Pairing a minibinder with a strand of UPF0102 protein KDB62_08500

An exposed protein strand poses a double chemical problem. Its backbone offers hydrogen bonds that a binder must win from water, while the side chains around it mix charge with nonpolar surface. Here that strand belongs to UPF0102 protein KDB62_08500 from a Solirubrobacterales bacterium. A 92-residue minibinder lays its first strand alongside it and brings its second helix against the neighbouring surface. All structures and binding effects here are computed rather than measured, and may be mistaken.

Target sequence: MTDPRRRTGRSAEQICARRLSRRGWQILARNWAIRAGELDLIARAGTTLVIVEVKSTHSGLRLGPTAPALAVGPDKQRRIRRLAAAWLATHGRKLAYRDVRFDVVGIRFDHDGEVASYEHLEDAF

Starting binder: MSKVYSIYARRKGDVVTIVITIGEDVFEVEIVLTDDPDARRSIARFVEEEVRRVLPDVDEATLENLRESLENTQYMYLGKRPFSPTIRHYRR

Predicted structure:
Amino acid sequence: MTDPRRRTGRSAEQICARRLSRRGWQILARNWAIRAGELDLIARAGTTLVIVEVKSTHSGLRLGPTAPALAVGPDKQRRIRRLAAAWLATHGRKLAYRDVRFDVVGIRFDHDGEVASYEHLEDAF
Amino acid sequence: MSKVYSIYARRKGDVVTIVITIGEDVFEVEIVLTDDPDARRSIARFVEEEVRRVLPDVDEATLENLRESLENTQYMYLGKRPFSPTIRHYRR
């Protein structure tokens, strides 16, 4: 058996994007980067534009896995908001949306690299 | 062997809705947030106890991980304390 982390793309963002797509969300961008920083995922859920910050942990071999830290500090929140505005300035004119939301997704991987938990906090900041 | 679970959480006003999926089993938790300083009960422990009662075959590692996940989820609703939790269980 190949390393599951390598087979699944080793990217929590890829797993998140697949999960959101199965929920009917439209993925608009992945790993969008400019000189000022980067956004993990940008998606549309109905009429809501959703900026998704993706966090992950790998459980390792210690007793019991650990949950990813889902908090986003105030400085990071401000940066994400600015980056979202920058993205909308160049991509938003042709996009049908009514509001903008910031979500956090946390993914825990077990020692085999398989997803052990998937946590999605809507409107996290 | 731990089981895979998912948590979706959304706040609307002072009501937090958390949907936990473990395989085909779904637990919907509703929490009312309050400023009441006497609200000390841990929602994460409440949910863990209810999952253990409803799904006695679920392993302890899954329950521990779920508890930790819920504790992280609860602190995202800053400035208020969870109170008056209710929980429903059904299978999909």

The first candidate is p.Tyr5Asn. In the starting binder's first strand, Tyr5 pairs with the backbone of target Ala116 and Tyr118, rests against target Ser117 and hydrogen bonds to target Arg108. With this mutation, the binder is predicted to bind far less strongly. No reliable placement on the target emerges, perhaps because the small, polar asparagine covers less surface and suits strands poorly.

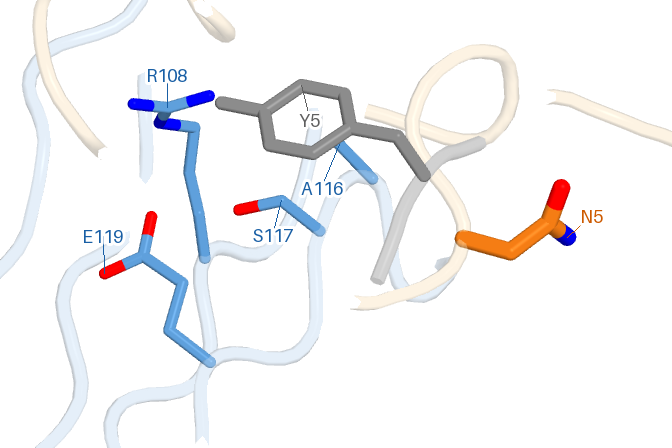
The p.Tyr5Asn variant laid onto the earlier pose, with the old side chain gray, the new one orange, and target Arg108, Ala116, Ser117 and Glu119 blue. Here and below, any dashes link polar atoms that lie close in one sampled model; the text follows the consensus of the predictions, so the two can differ.

In the binder's second helix, p.Asn65Arg replaces an asparagine lying against target Pro65 and Arg108. Predicted binding is diminished, and the bound arrangement becomes uncertain. A longer, positive side chain may be unwelcome beside the target's arginine.

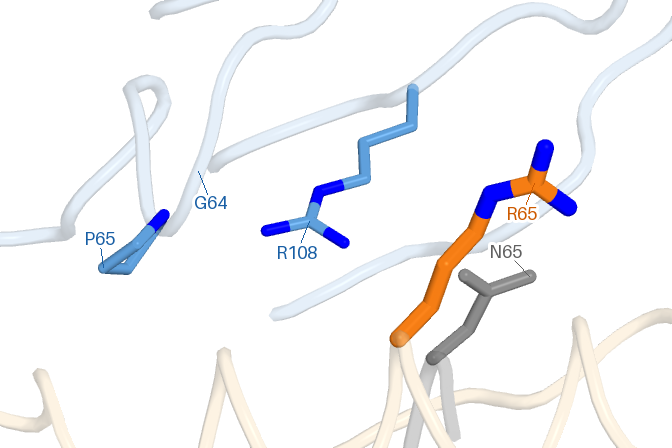
Close-up of p.Asn65Arg with target Gly64, Pro65 and Arg108.

The mutation p.Arg10Lys changes a binder strand residue that forms a salt bridge with target Glu122. The prediction is no real difference in affinity, so the starting design stays. Lysine touches that glutamate without the bridge, while binder Tyr8 gains a hydrogen bond to it and leaves target Tyr118. Either flexible, positive side chain seems acceptable here.

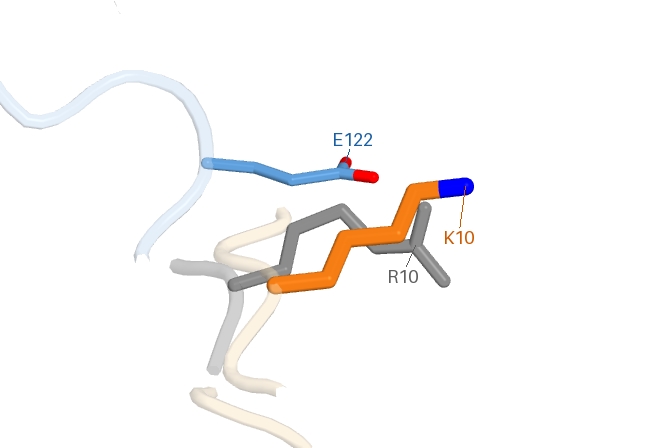
Close-up of p.Arg10Lys with target Glu122.

With p.Tyr5Leu, the residue replaced is again the binder tyrosine that touches target Ser117 and hydrogen bonds to target Arg108. Modelled in the complex, this variant is a stronger binder and becomes the best design so far. Leucine gives up that hydrogen bond but keeps the serine contact and the backbone pairing. Nonpolar bulk apparently matters more here than the bond to arginine.

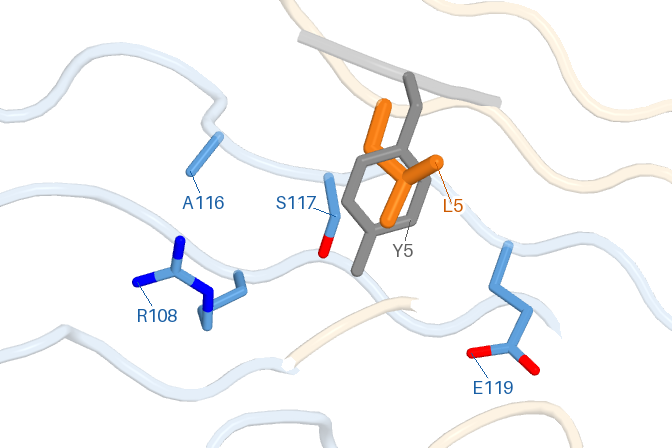
Close-up of p.Tyr5Leu with target Arg108, Ala116, Ser117 and Glu119.

On this Leu5 background, p.Val4Tyr alters the binder loop just before the strand, where valine touches target Val115. The computed consequence for complex formation is a large loss. The binder cannot be placed with confidence, so the cause is unclear, although the aromatic ring may be too bulky for this spot.

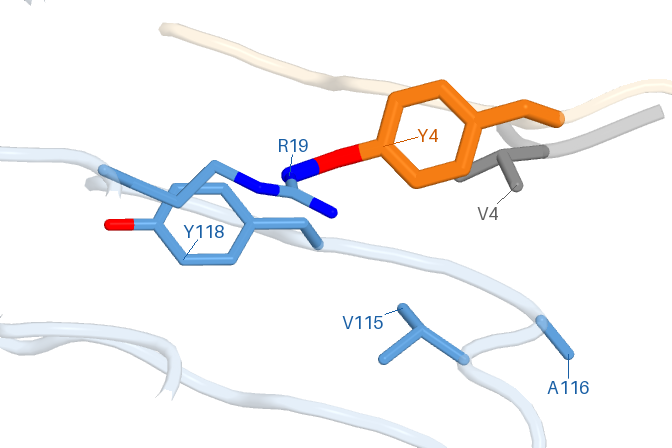
Close-up of p.Val4Tyr with target Arg19, Val115, Ala116 and Tyr118.

Candidate p.Ser69Ile replaces a serine in the binder's second helix that hydrogen bonds to target Glu119. So mutated, the binder is expected to bind less strongly. Isoleucine touches the glutamate but cannot supply the bond, and covering a carboxylate with hydrocarbon probably carries a cost.

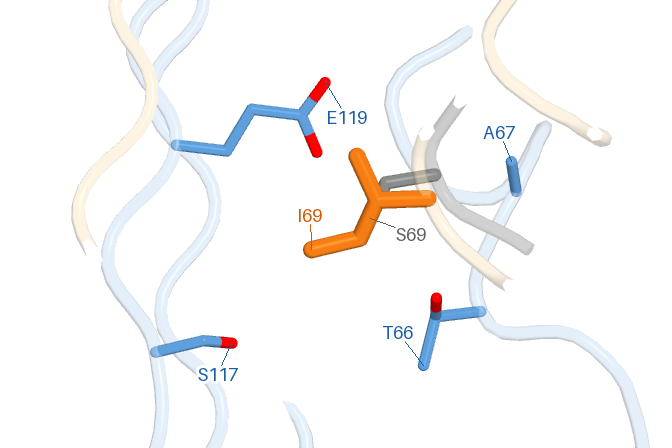
Close-up of p.Ser69Ile with target Thr66, Ala67, Ser117 and Glu119.

Next, p.Leu5Glu puts an acid where binder Leu5 meets target Ser117 and pairs with target Ala116 and Tyr118. Modelled binding is greatly diminished, with no dependable bound structure. Together with the asparagine result, this suggests that the position needs a substantial hydrophobic side chain, even with target Arg108 in the neighbourhood.

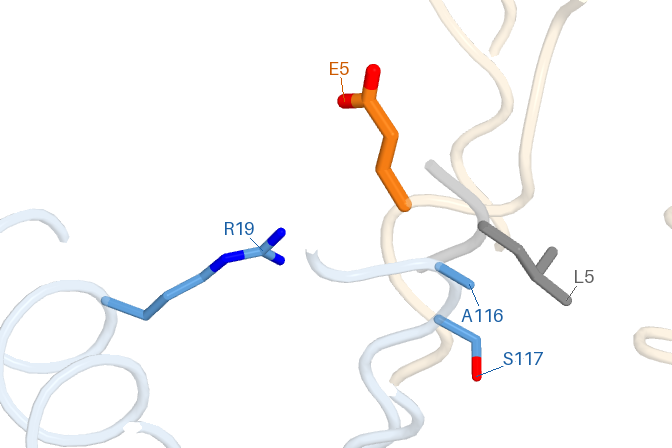
The p.Leu5Glu variant laid onto the earlier pose, with target Arg19, Ala116 and Ser117.

Further along the binder strand, p.Ile7Gln changes a residue that pairs with the backbone of target Tyr118 and His120 and leans on target Glu119. The prediction points to a large loss in affinity, and the docking is unresolved. Glutamine has the same backbone groups, but isoleucine's branched, nonpolar side chain favors a strand and may hold those groups in register.

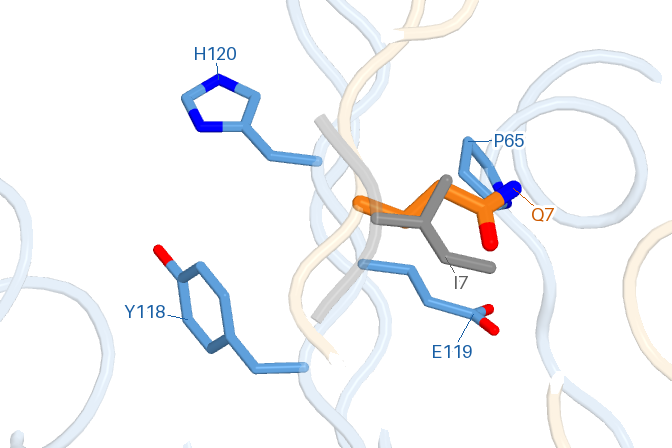
Close-up of p.Ile7Gln with target Pro65, Tyr118, Glu119 and His120.

The mutation p.Tyr8Phe removes the hydroxyl from a binder strand residue lying against target Arg23 and His120. In the modelled complex, this variant is a weaker binder. Phenylalanine keeps both partners, so the contacts do not explain the difference, though a polar tip may suit these charged surroundings.

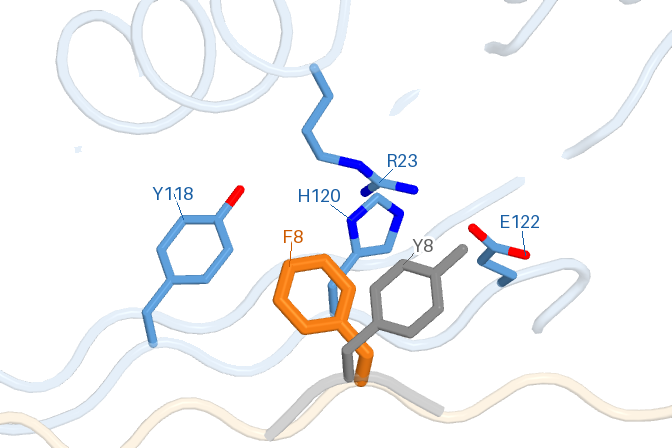
Close-up of p.Tyr8Phe with target Arg23, Tyr118, His120 and Glu122.

Candidate p.Arg10Tyr puts a neutral ring in place of the binder arginine that touches target Glu122. The predicted effect on complex formation is a large loss, and no trustworthy pose results. Since lysine is tolerated, positive charge or flexibility near that glutamate is the likely requirement.

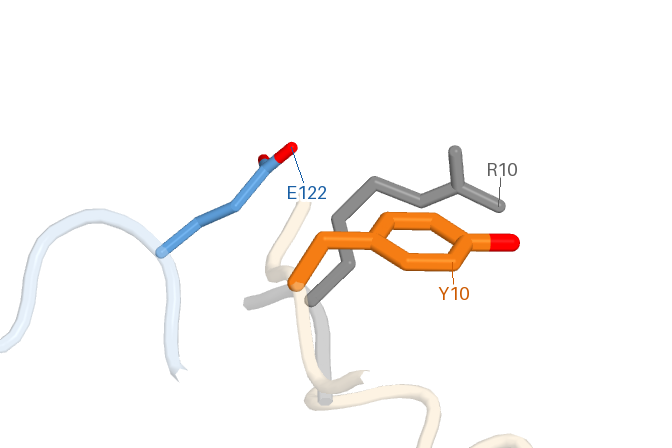
Close-up of p.Arg10Tyr with target Glu122.

With p.Tyr8Arg, a long, positive side chain replaces the binder ring resting on target Arg23 and His120. Predicted binding is far better than that of the best design so far, and Arg8 is carried forward with Leu5. The arginine touches target Glu122 and Arg23, despite the latter's like charge. The binder also shifts: its Tyr75 moves from target Leu121 to target Pro68, its Met76 reaches target Ala71, and its Arg10 nears another positive residue, target Arg101. The glutamate contact and the new helix packing may outweigh the repulsions, but the contacts alone do not settle why the gain is so large.

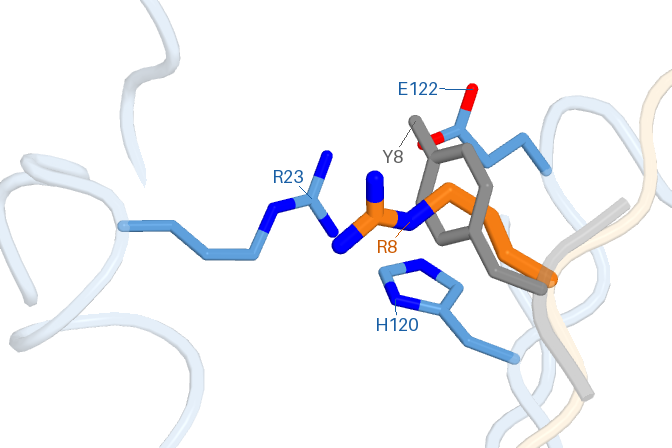
Close-up of p.Tyr8Arg with target Arg23, His120 and Glu122.

In the second helix, p.Tyr75Trp enlarges the binder ring that now sits against target Pro68 and Ala71. With this change, the binder is predicted to bind much less strongly. Tryptophan lies on target Leu121 in a shifted pose. Binder Asn65 gains a hydrogen bond to target Arg108, but binder Met76 loses target Ala71, Val72 and Leu121. The larger ring seems to displace its neighbour from a hydrophobic patch.

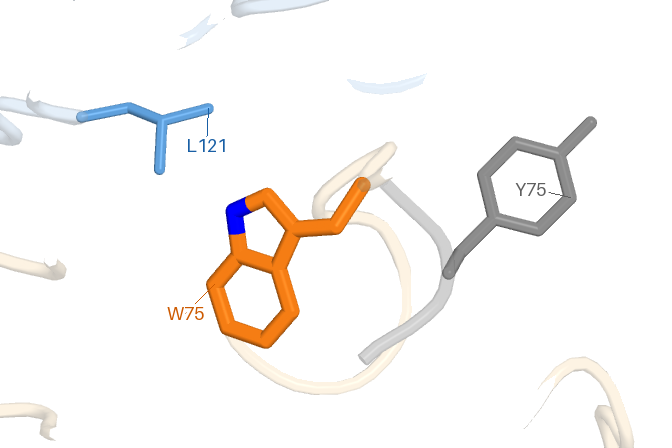
Close-up of p.Tyr75Trp with target Leu121, the old binder laid onto the new pose.

Nearby, p.Tyr77Ser shortens a binder helix residue that touches target Leu121, Glu122 and Ala124 and hydrogen bonds to that glutamate's backbone. Computed binding is sharply diminished. Serine makes no lasting target contact, binder Arg10 loses a salt bridge to target Glu122, and binder Met76 leaves target Ala71 and Val72. A hydroxyl without the ring's reach and surface appears insufficient.

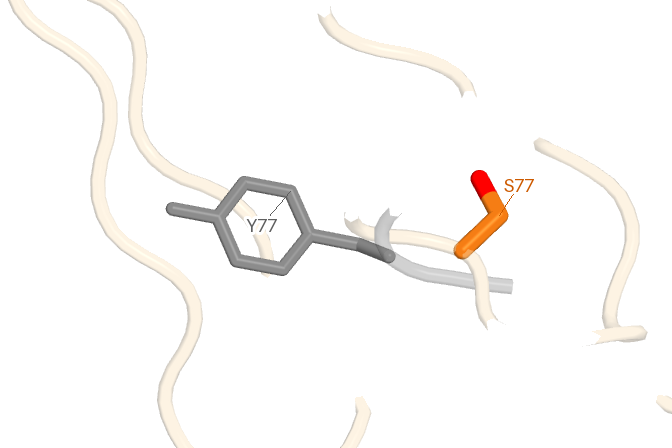
Close-up of p.Tyr77Ser, the old binder laid onto the new pose, with no target residue near enough to draw.

Candidate p.Tyr77Asn puts an amide in place of the same tyrosine, beside target Leu121, Glu122 and Ala124. The expected result is a loss in affinity. Asparagine also finds no steady partner, and as the pose moves, binder Tyr75 leaves target Pro68 and binder Met76 leaves target Ala71 and Val72. New hydrogen bonds, from binder Asn65 to target Arg108 and between binder Glu68 and the backbone of target Ala67, may explain why the loss is smaller than with serine.

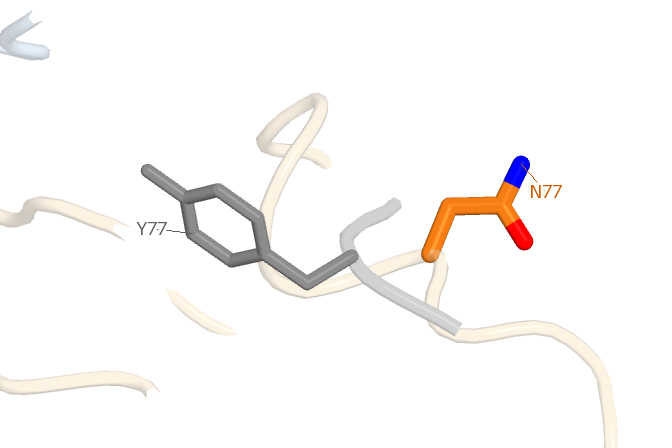
Close-up of p.Tyr77Asn, the old binder laid onto the new pose, with no target residue in drawing range.

Back in the loop, p.Val4Glu replaces a binder valine that now only grazes target Arg19, Val115 and Ala116. Modelled with the target, this variant is a stronger binder, and Glu4 joins the best design so far. It forms a salt bridge with target Arg19 and rests on target Val115, so charge pairing is the likely benefit. Elsewhere, binder Thr73 takes over from binder Ser69 in hydrogen bonding to target Glu119, binder Ser6 loses its bond to target Arg19, and binder Lys80 leaves target Phe125.

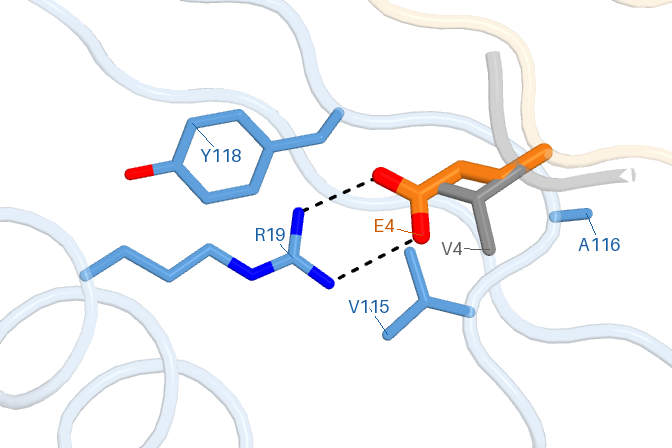
Close-up of p.Val4Glu with target Arg19, Val115, Ala116 and Tyr118.

The mutation p.Ala9Arg lengthens a binder strand residue whose backbone pairs with target His120 and Glu122. The computed consequence for the complex is a large loss. Arginine keeps the pairing and adds a salt bridge to target Glu119, but the binder shifts. Although its helix picks up other contacts, binder Asn65 and Ser69 lose hydrogen bonds to target Ser59 and Arg108 respectively, and binder Asn72 leaves target Leu70. Making room for arginine probably costs more than the bridge returns.

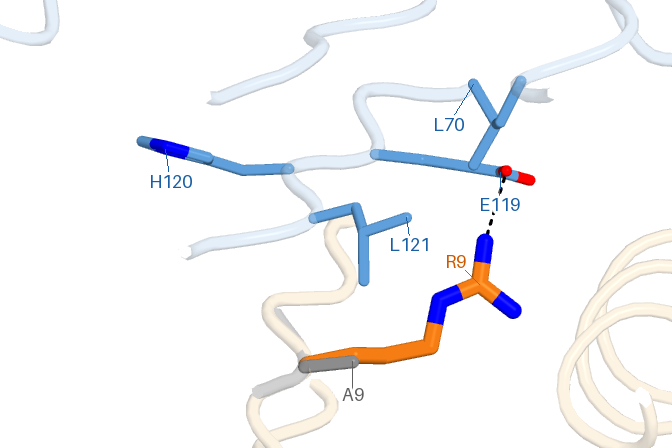
Close-up of p.Ala9Arg with target Leu70, Glu119, His120 and Leu121.

Candidate p.Lys3Arg changes a binder loop residue that just brushes target Ala116. Predicted binding is on par with that of the best design so far, and the mutation is not kept. Arginine makes the same glancing contact, presumably too peripheral to matter.

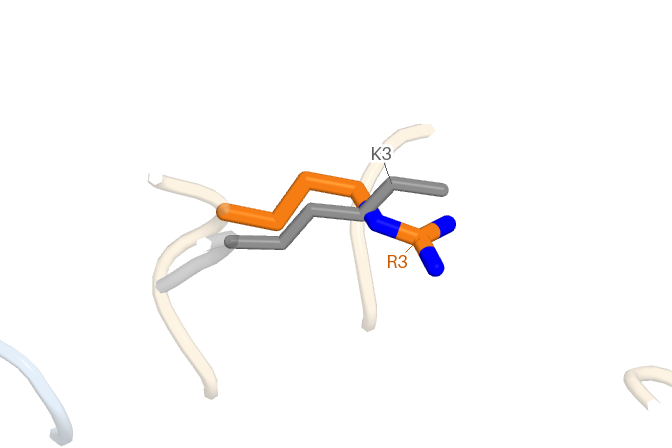
Close-up of p.Lys3Arg, with no target residue close enough to appear.

The best design overall is p.Val4Glu/p.Tyr5Leu/p.Tyr8Arg, which has a confidently modelled interface and is predicted to bind far better than the start.

Its sequence: MSKELSIRARRKGDVVTIVITIGEDVFEVEIVLTDDPDARRSIARFVEEEVRRVLPDVDEATLENLRESLENTQYMYLGKRPFSPTIRHYRR

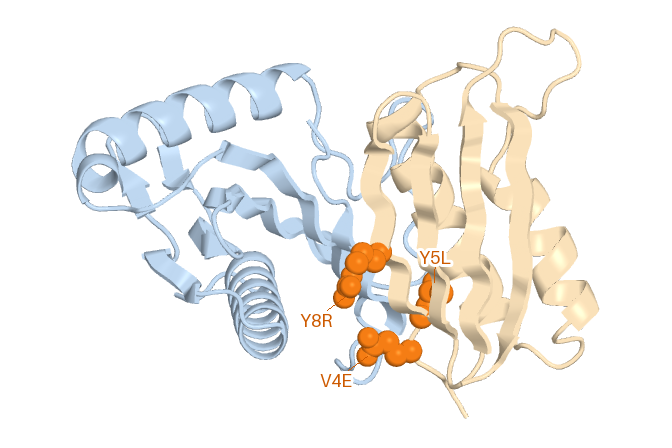
The whole final complex, with the target pale blue, the binder pale orange and the side chains that differ from the start as orange spheres.

The predictions favor a binder whose residues 5, 7 and 9 pair with the backbone of target Ala116, Tyr118, His120 and Glu122. They prefer hydrophobic leucine at 5, branched isoleucine at 7 and small alanine at 9. Around this core, they favor charged binder residues: glutamate at 4 for target Arg19, and arginine at 8 and arginine or lysine at 10 near target Glu122.

On the binder's helix, they favor modest polar side chains at 65 and 69, which end up hydrogen bonding to target Ser59 and Arg108. They also favor tyrosines at 75 and 77 flanking Met76, a trio that covers target Pro68, Ala71, Val72, Leu121 and Ala124. The binder changes they argue against are polar replacements at 5 or 7, tyrosine at 4 or 10, phenylalanine at 8, arginine at 9 or 65, isoleucine at 69, a larger ring at 75 and a short side chain at 77.